The target is Late endosomal/lysosomal adaptor and MAPK and MTOR activator 5, from Attini.

Target sequence: MERNLVKTLDDTHDKEGIIGCILADHAGLCLGVKGDASSDSAGLIAAIADLVAKLEPKSGSPIISLQNDNKQCIILRKEPVVGAIYKDISI

Starting nanobody, numbered sequentially along the chain: EVQVVESGGGLVQPGGSLRLSCAASGFTFNDDTTRMAWYRQAPGNQHERVAIIYSEGKLVYRDSVKGRFTISRDNAKNTGYLQMNSLKSEDTAVYYCATSDRPLPFGEGEFDYWGQGTQVTVSS

The predicted pose of the binder on its target:
Amino acid sequence: MERNLVKTLDDTHDKEGIIGCILADHAGLCLGVKGDASSDSAGLIAAIADLVAKLEPKSGSPIISLQNDNKQCIILRKEPVVGAIYKDISI
Amino acid sequence: EVQVVESGGGLVQPGGSLRLSCAASGFTFNDDTTRMAWYRQAPGNQHERVAIIYSEGKLVYRDSVKGRFTISRDNAKNTGYLQMNSLKSEDTAVYYCATSDRPLPFGEGEFDYWGQGTQVTVSS
Repeated sequence: MERNLVKTLDDTHDKEGIIGCILADHAGLCLGVKGDASSDSAGLIAAIADLVAKLEPKSGSPIISLQNDNKQCIILRKEPVVGAIYKDISI
Repeated sequence: EVQVVESGGGLVQPGGSLRLSCAASGFTFNDDTTRMAWYRQAPGNQHERVAIIYSEGKLVYRDSVKGRFTISRDNAKNTGYLQMNSLKSEDTAVYYCATSDRPLPFGEGEFDYWGQGTQVTVSS
């Protein structure tokens, strides 16, 4: 199980445009982090995913996008975990 | 105290080349934690990111400089570089080096350490 999470993080981070990624459980425990992401964000990412599920209870697994001028954070809930990827969009 | 100092700017003709340097002190570059970027600002324009090295080696370039500029870092010398080739008049600006030893939060103002800038002028 842990080997699959590490491989998933490495494979995700290797994709073009992705500068960081993080996996958490639904309680907000960081399961792994790679690149330009912080384990300190795991709880907030899980909480955002939980609130979005309550906001849109019939949407299944919505894709959540947070964006400013420089970065995009994409949060995806995929049982039994929640994940986020970070992309540089400044350029 | 952490200091970052740019050098290597100057006057160059269109099509020419310059290499900018970003020397850091009080702060040690390393591949695992250091983010480094070059920004530029022309008169009347907003500050714009030109190139960045994220931790673990991801490089991102502004489209208008891709293929002409190369960002790099020599951790042994605690120095970053911007090699600028095929320079155009629109590249005229003050160039700033920015560094951080932590993940960047959202927003432009997240770099911890900034240099004072070096002028690059591209004109005939």

All structures and binding outcomes here are computed, and none is measured.

Does S55E bring about stronger predicted binding than that of the starting design?

No, predicted binding weakens sharply. Ser55, in the binder's CDR2 loop, lies lightly against target Gly35 and Asp36, and the mutant cannot be placed reliably on the target. A longer, negative side chain probably fits poorly beside an aspartate. The start remains the working design.

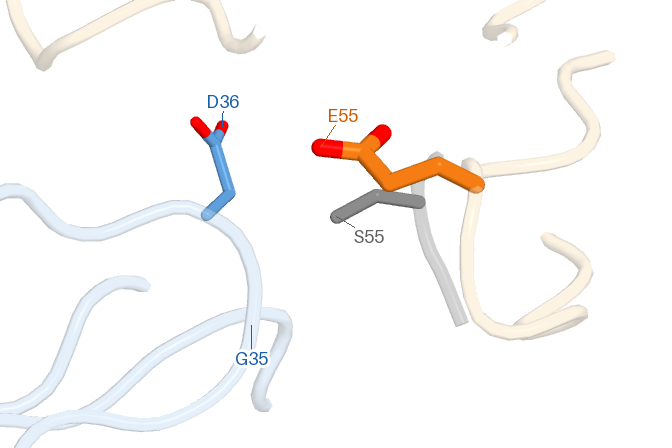
S55E beside target Gly35 and Asp36, with the old side chain gray, the new one orange and target residues blue. Each close-up shows one of several predicted models, with close polar atoms joined by dashes; the text counts only contacts that most of the models share.

Do P105R and E108G together strengthen the modelled binding to the target?

Yes, they strengthen it, and both CDR3 mutations are kept. Binder Pro105 grazes target Lys71, whereas Arg105 grazes Ser38 and Ser41, and Gly108 gives up the glutamate's packing against target Asn70. Binder Ser55 gains hydrogen bonds and packing with target Asp36, while binder Val60 and Leu104 lose contacts with target Ile91 and Lys71, respectively. The binder seems to settle differently, but this mutant cannot separate the two contributions.

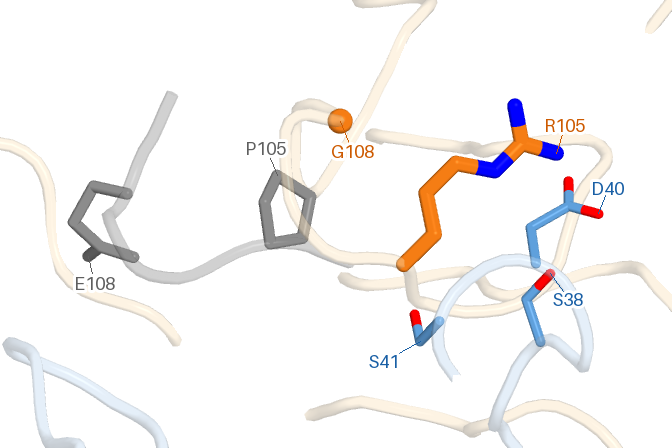
P105R and E108G with target Ser38, Asp40 and Ser41, the old binder overlaid on the new pose.

What is the expected effect of P103L on binding?

It is expected to enhance binding, and it joins the working design. In CDR3, Pro103 rests against target Ala37 and Ser38. Leucine keeps both and also reaches Asp36, so its longer side chain probably covers this loop better.

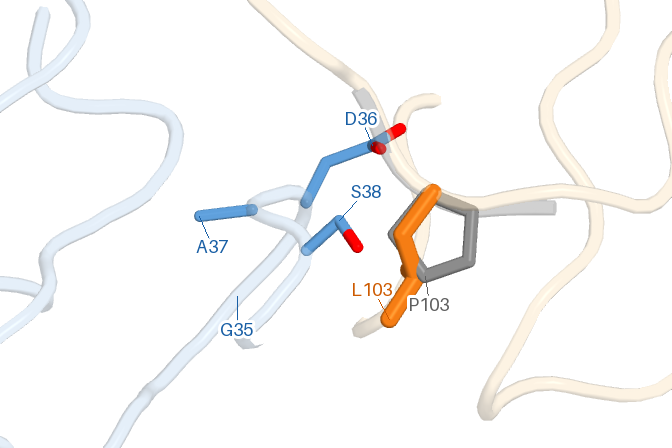
P103L against target Gly35, Asp36, Ala37 and Ser38.

Does F106V give stronger predicted binding than the working design has?

No, predicted binding is far weaker. Phe106 in CDR3 nestles against target Leu66, Gln67, Lys71, Gln72 and Cys73. With valine, no dependable arrangement of the complex emerges, suggesting that a small branched side chain cannot replace the broad ring.

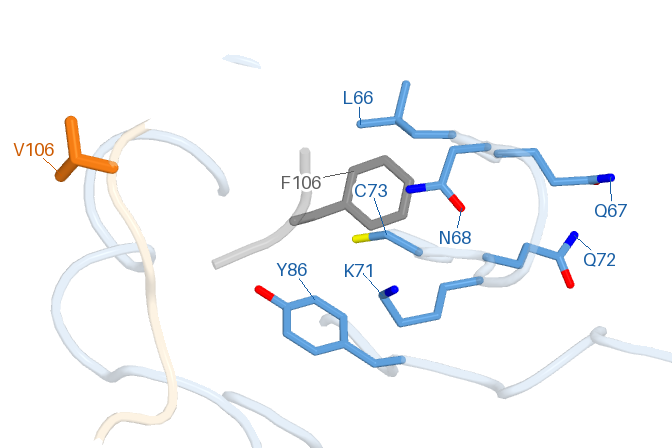
F106V overlaid on the earlier pose, near target Leu66, Gln67, Lys71, Cys73 and Tyr86.

Does Y54L strengthen the nanobody's computed binding?

No, computed binding gets much weaker. Tyr54 in CDR2 lies against target Ile19, Asp36 and Asp88 and hydrogen-bonds to Asp88. Leucine has neither the ring nor the hydroxyl, which may be why the mutant's placement becomes uncertain.

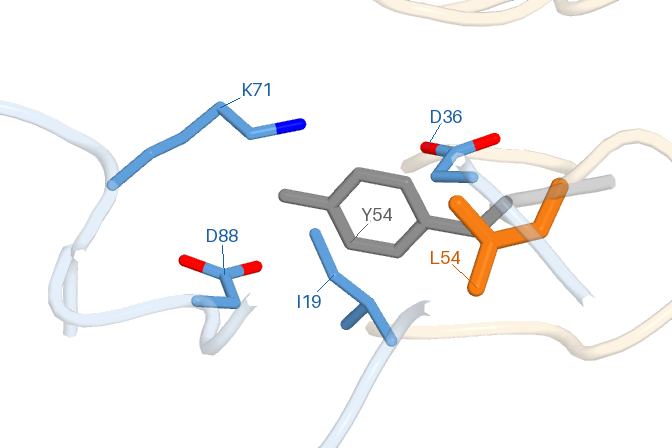
Y54L among target Ile19, Asp36, Lys71 and Asp88.

What is R105A expected to do to binding?

It is expected to diminish binding greatly. In the working design, binder Arg105 now forms a salt bridge with target Asp40, whereas alanine only brushes Ser41. Neighbouring Leu104 loses its hold on target Asp36 and Ser38, and binder Arg35 comes near the like charge of target Lys71. The salt bridge may help seat this whole stretch of CDR3.

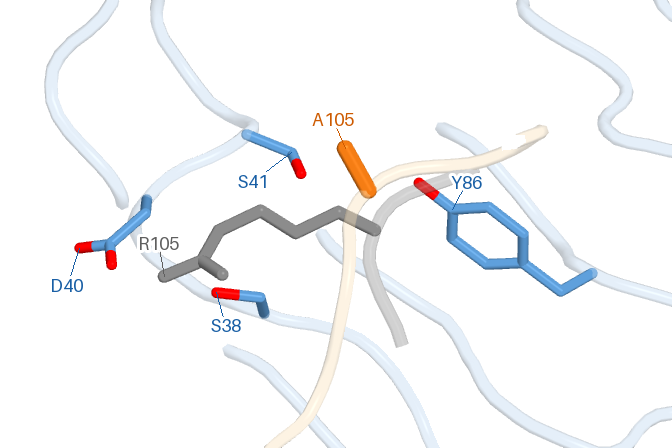
R105A near target Ser38, Asp40, Ser41 and Tyr86.

Does R105N bring about stronger modelled binding than that of the working design?

No, modelled binding weakens. Asparagine trades the salt bridge to target Asp40 for a hydrogen bond to Ser41, and binder Leu104 loses contact with target Tyr86. A neutral polar group seems to replace only part of what arginine supplies.

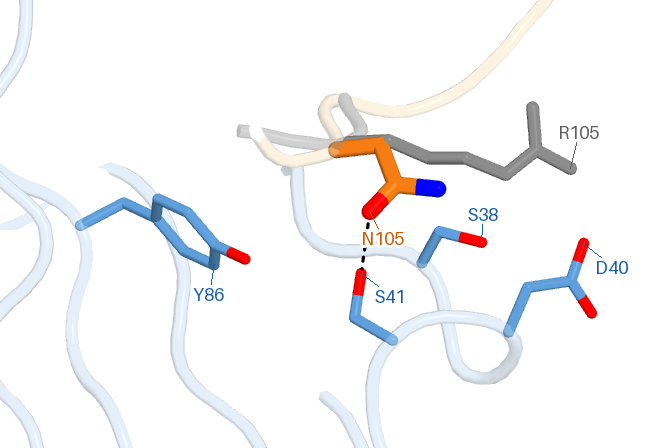
R105N near target Ser38, Asp40, Ser41 and Tyr86.

Does Y54W strengthen predicted binding to the target?

No, predicted binding gets far weaker. Tryptophan keeps the tyrosine's partners, including the hydrogen bond to target Asp88, and adds packing against Lys71. Binder Glu110, however, loses its salt bridge to that lysine. The larger ring may disturb the site, though the contacts do not fully explain so large a drop.

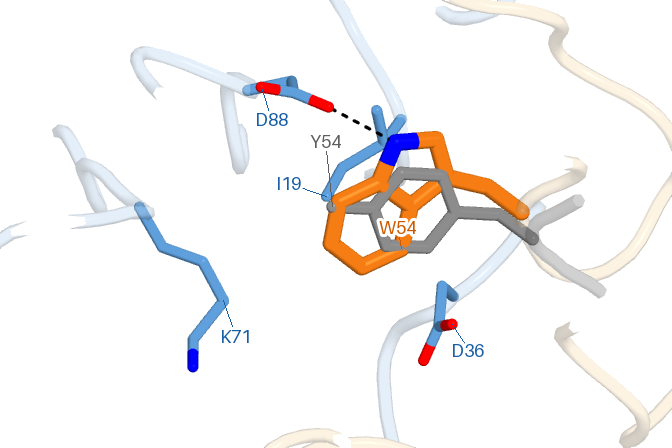
Y54W among target Ile19, Asp36, Lys71 and Asp88.

What effect on binding is expected from F106Y?

Binding is expected to diminish greatly. Binder Phe106 covers target Leu66, Gln67 and Lys71 through Cys73, but the tyrosine mutant has no trustworthy placement. The added hydroxyl may lack room or a hydrogen-bond partner there.

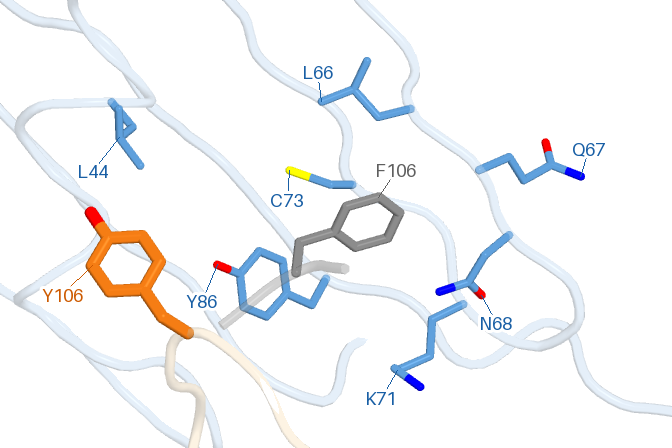
F106Y overlaid on the earlier pose, near target Leu44, Leu66, Lys71, Cys73 and Tyr86.

Does E56G lead to stronger computed binding than the working design has?

Yes, stronger computed binding results, and the mutation is carried forward. Glu56 in CDR2 forms a salt bridge with target Lys34 and a hydrogen bond to the Gly35 backbone, while glycine merely skims His13 and Gly35. In exchange, binder Ser55 gains a hydrogen bond between its backbone and that of target Asp36. Glycine's flexibility may allow this pairing, apparently outweighing the lost contacts.

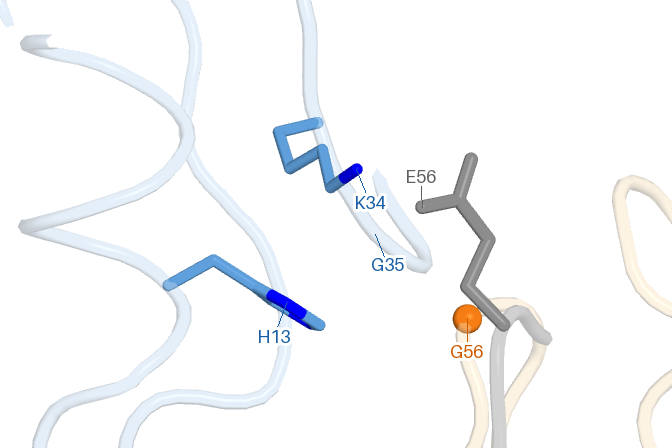
E56G beside target His13, Lys34 and Gly35.

Do L103P and G107V together strengthen modelled binding?

No, modelled binding gets weaker. Proline at binder position 103 keeps target Ser38 but loses Asp36 and Ala37, while position 107, also in CDR3, makes no lasting contact either way. Binder Leu104 and Arg105 lose packing with target Tyr86 and Asp40, respectively. This fits the earlier benefit of leucine, although the valine may contribute too.

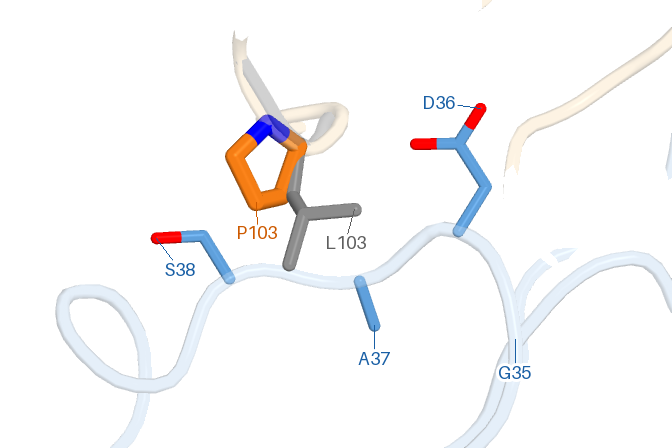
L103P against target Gly35, Asp36, Ala37 and Ser38.

What is the expected effect of F106Y now that the binder carries Gly56?

It is again expected to diminish binding. Phe106 covers its usual target patch, now including Tyr86, whereas tyrosine holds no stable contact. Binder Leu103 also loses target Asp36 and Ala37, and binder Arg35 loses packing with Asp36 and nears the positive Lys71. The hydroxyl seems unwelcome in both backgrounds.

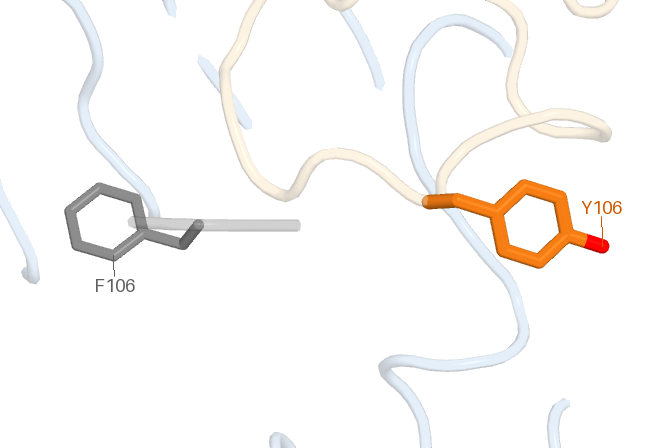
F106Y with the old binder overlaid on the new pose and no target residue near enough to draw.

Does R35V bring about stronger predicted binding than that of the working design?

No, predicted binding weakens greatly. Arg35 in CDR1 lies against target Asp36 and forms a salt bridge with it, while valine hardly reaches it. Binder Ser55 and Leu104 also lose contacts with that aspartate. New hydrogen bonds from the CDR3 backbone to target Lys71 and Asn68 apparently cannot compensate.

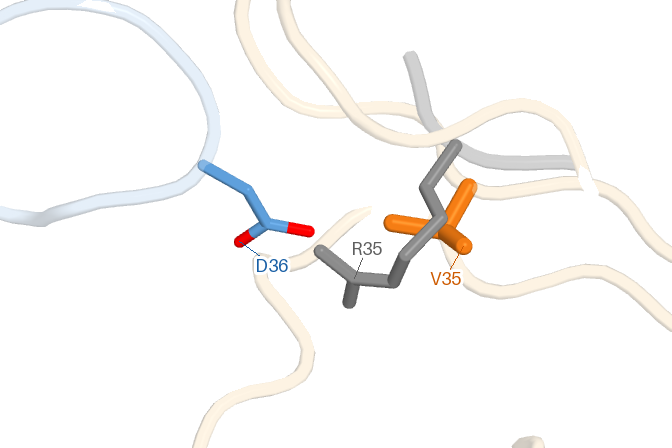
R35V beside target Asp36.

Does R35G strengthen computed binding to the target?

No, computed binding gets much weaker. Glycine loses the salt bridge and keeps no regular contact. Binder Ser55 loses a hydrogen bond to target Asp36, and binder Leu103 parts from Asp36 and Ala37. Both replacements suggest that arginine anchors a wider network around this aspartate.

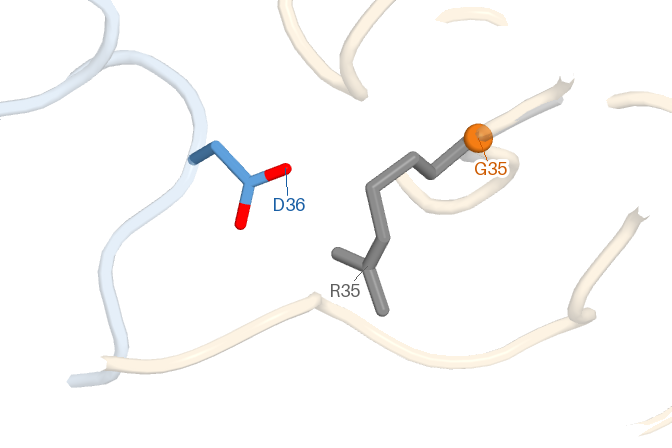
R35G beside target Asp36.

How is S55N expected to affect binding?

It is expected to diminish binding. Asparagine preserves the backbone hydrogen bonds and packing with target Asp36, but the serine's side-chain hydrogen bond disappears. Binder Arg35 and Leu103 also stop packing against Asp36. Taken with S55E, this suggests a site suited to a small hydroxyl.

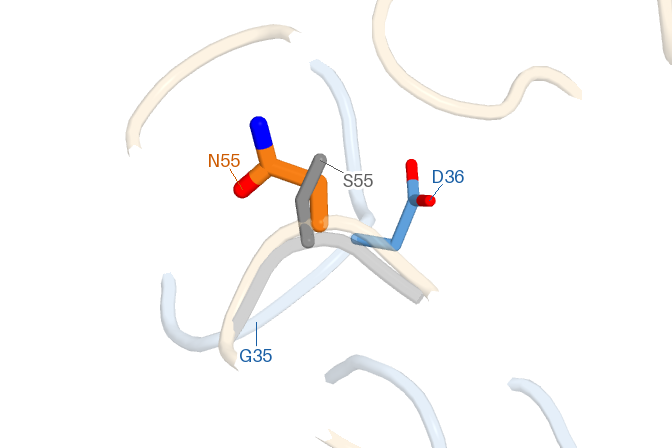
S55N beside target Gly35 and Asp36.

Does K58I give stronger modelled binding than the working design has?

No, modelled binding weakens. Lys58 in CDR2 hydrogen-bonds to the backbone of target His13, Lys15 and Ile18, while isoleucine retains only packing against Ile19. Losing the amino group is the likely cause. Farther away, binder Ser55 loses a hydrogen bond to target Asp36, and binder Arg105 loses its salt bridge.

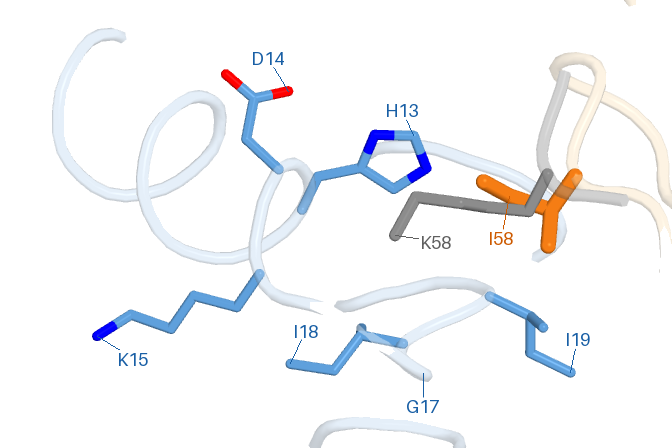
K58I near target His13, Lys15, Ile18 and Ile19.

Does V60Y strengthen the binder's predicted binding?

No, predicted binding gets weaker. Val60 in CDR2 rests on target Asp88. Tyrosine instead touches Gly17, Ile19 and Ile91 and hydrogen-bonds to the Gly17 backbone. Binder Leu104 gains contact with target Ile19, but binder Ser55, Lys58 and Arg105 all lose interactions, so the extra bulk may shift the interface.

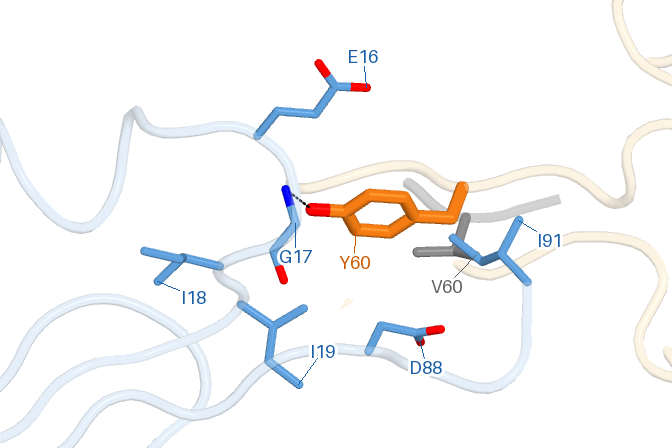
V60Y near target Gly17, Ile19, Asp88 and Ile91.

Which design comes out best overall?

The design carrying E56G, P103L, P105R and E108G does. It is predicted to bind far better than the start, with a confidently modelled interface.

Its sequence: EVQVVESGGGLVQPGGSLRLSCAASGFTFNDDTTRMAWYRQAPGNQHERVAIIYSGGKLVYRDSVKGRFTISRDNAKNTGYLQMNSLKSEDTAVYYCATSDRLLRFGGGEFDYWGQGTQVTVSS

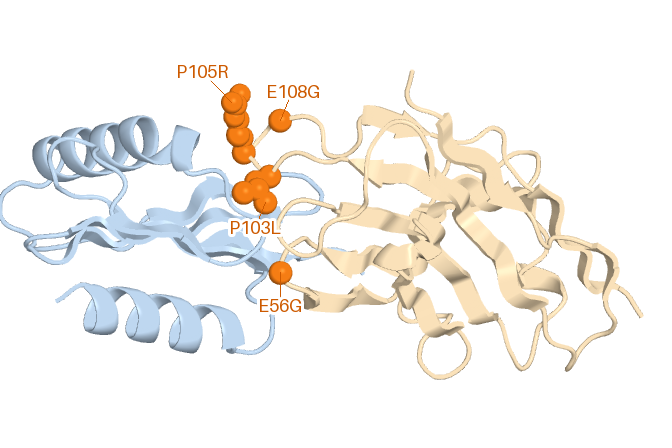
The final complex, with the target pale blue, the binder pale orange and side chains that differ from the start as orange spheres.

What does this target want from a binder?

The predictions favor surrounding target Asp36 with a positive arginine at binder position 35, tyrosine at 54, a small serine at 55 and leucine at 103, supported by a flexible glycine at 56. They also favor phenylalanine at 106 for the target patch around Leu66 and Cys73, arginine at 105 for target Asp40, lysine at 58 for the target backbone, and a compact valine at 60. Binder Gly108 is retained but never tested alone.

They disfavor removing those positive charges, enlarging positions 55 or 60, and placing proline at 103. At 54 and 106, both smaller aliphatic side chains and closely related aromatics fare poorly. Added contacts are no guarantee of better predicted binding when they come at the cost of existing ones.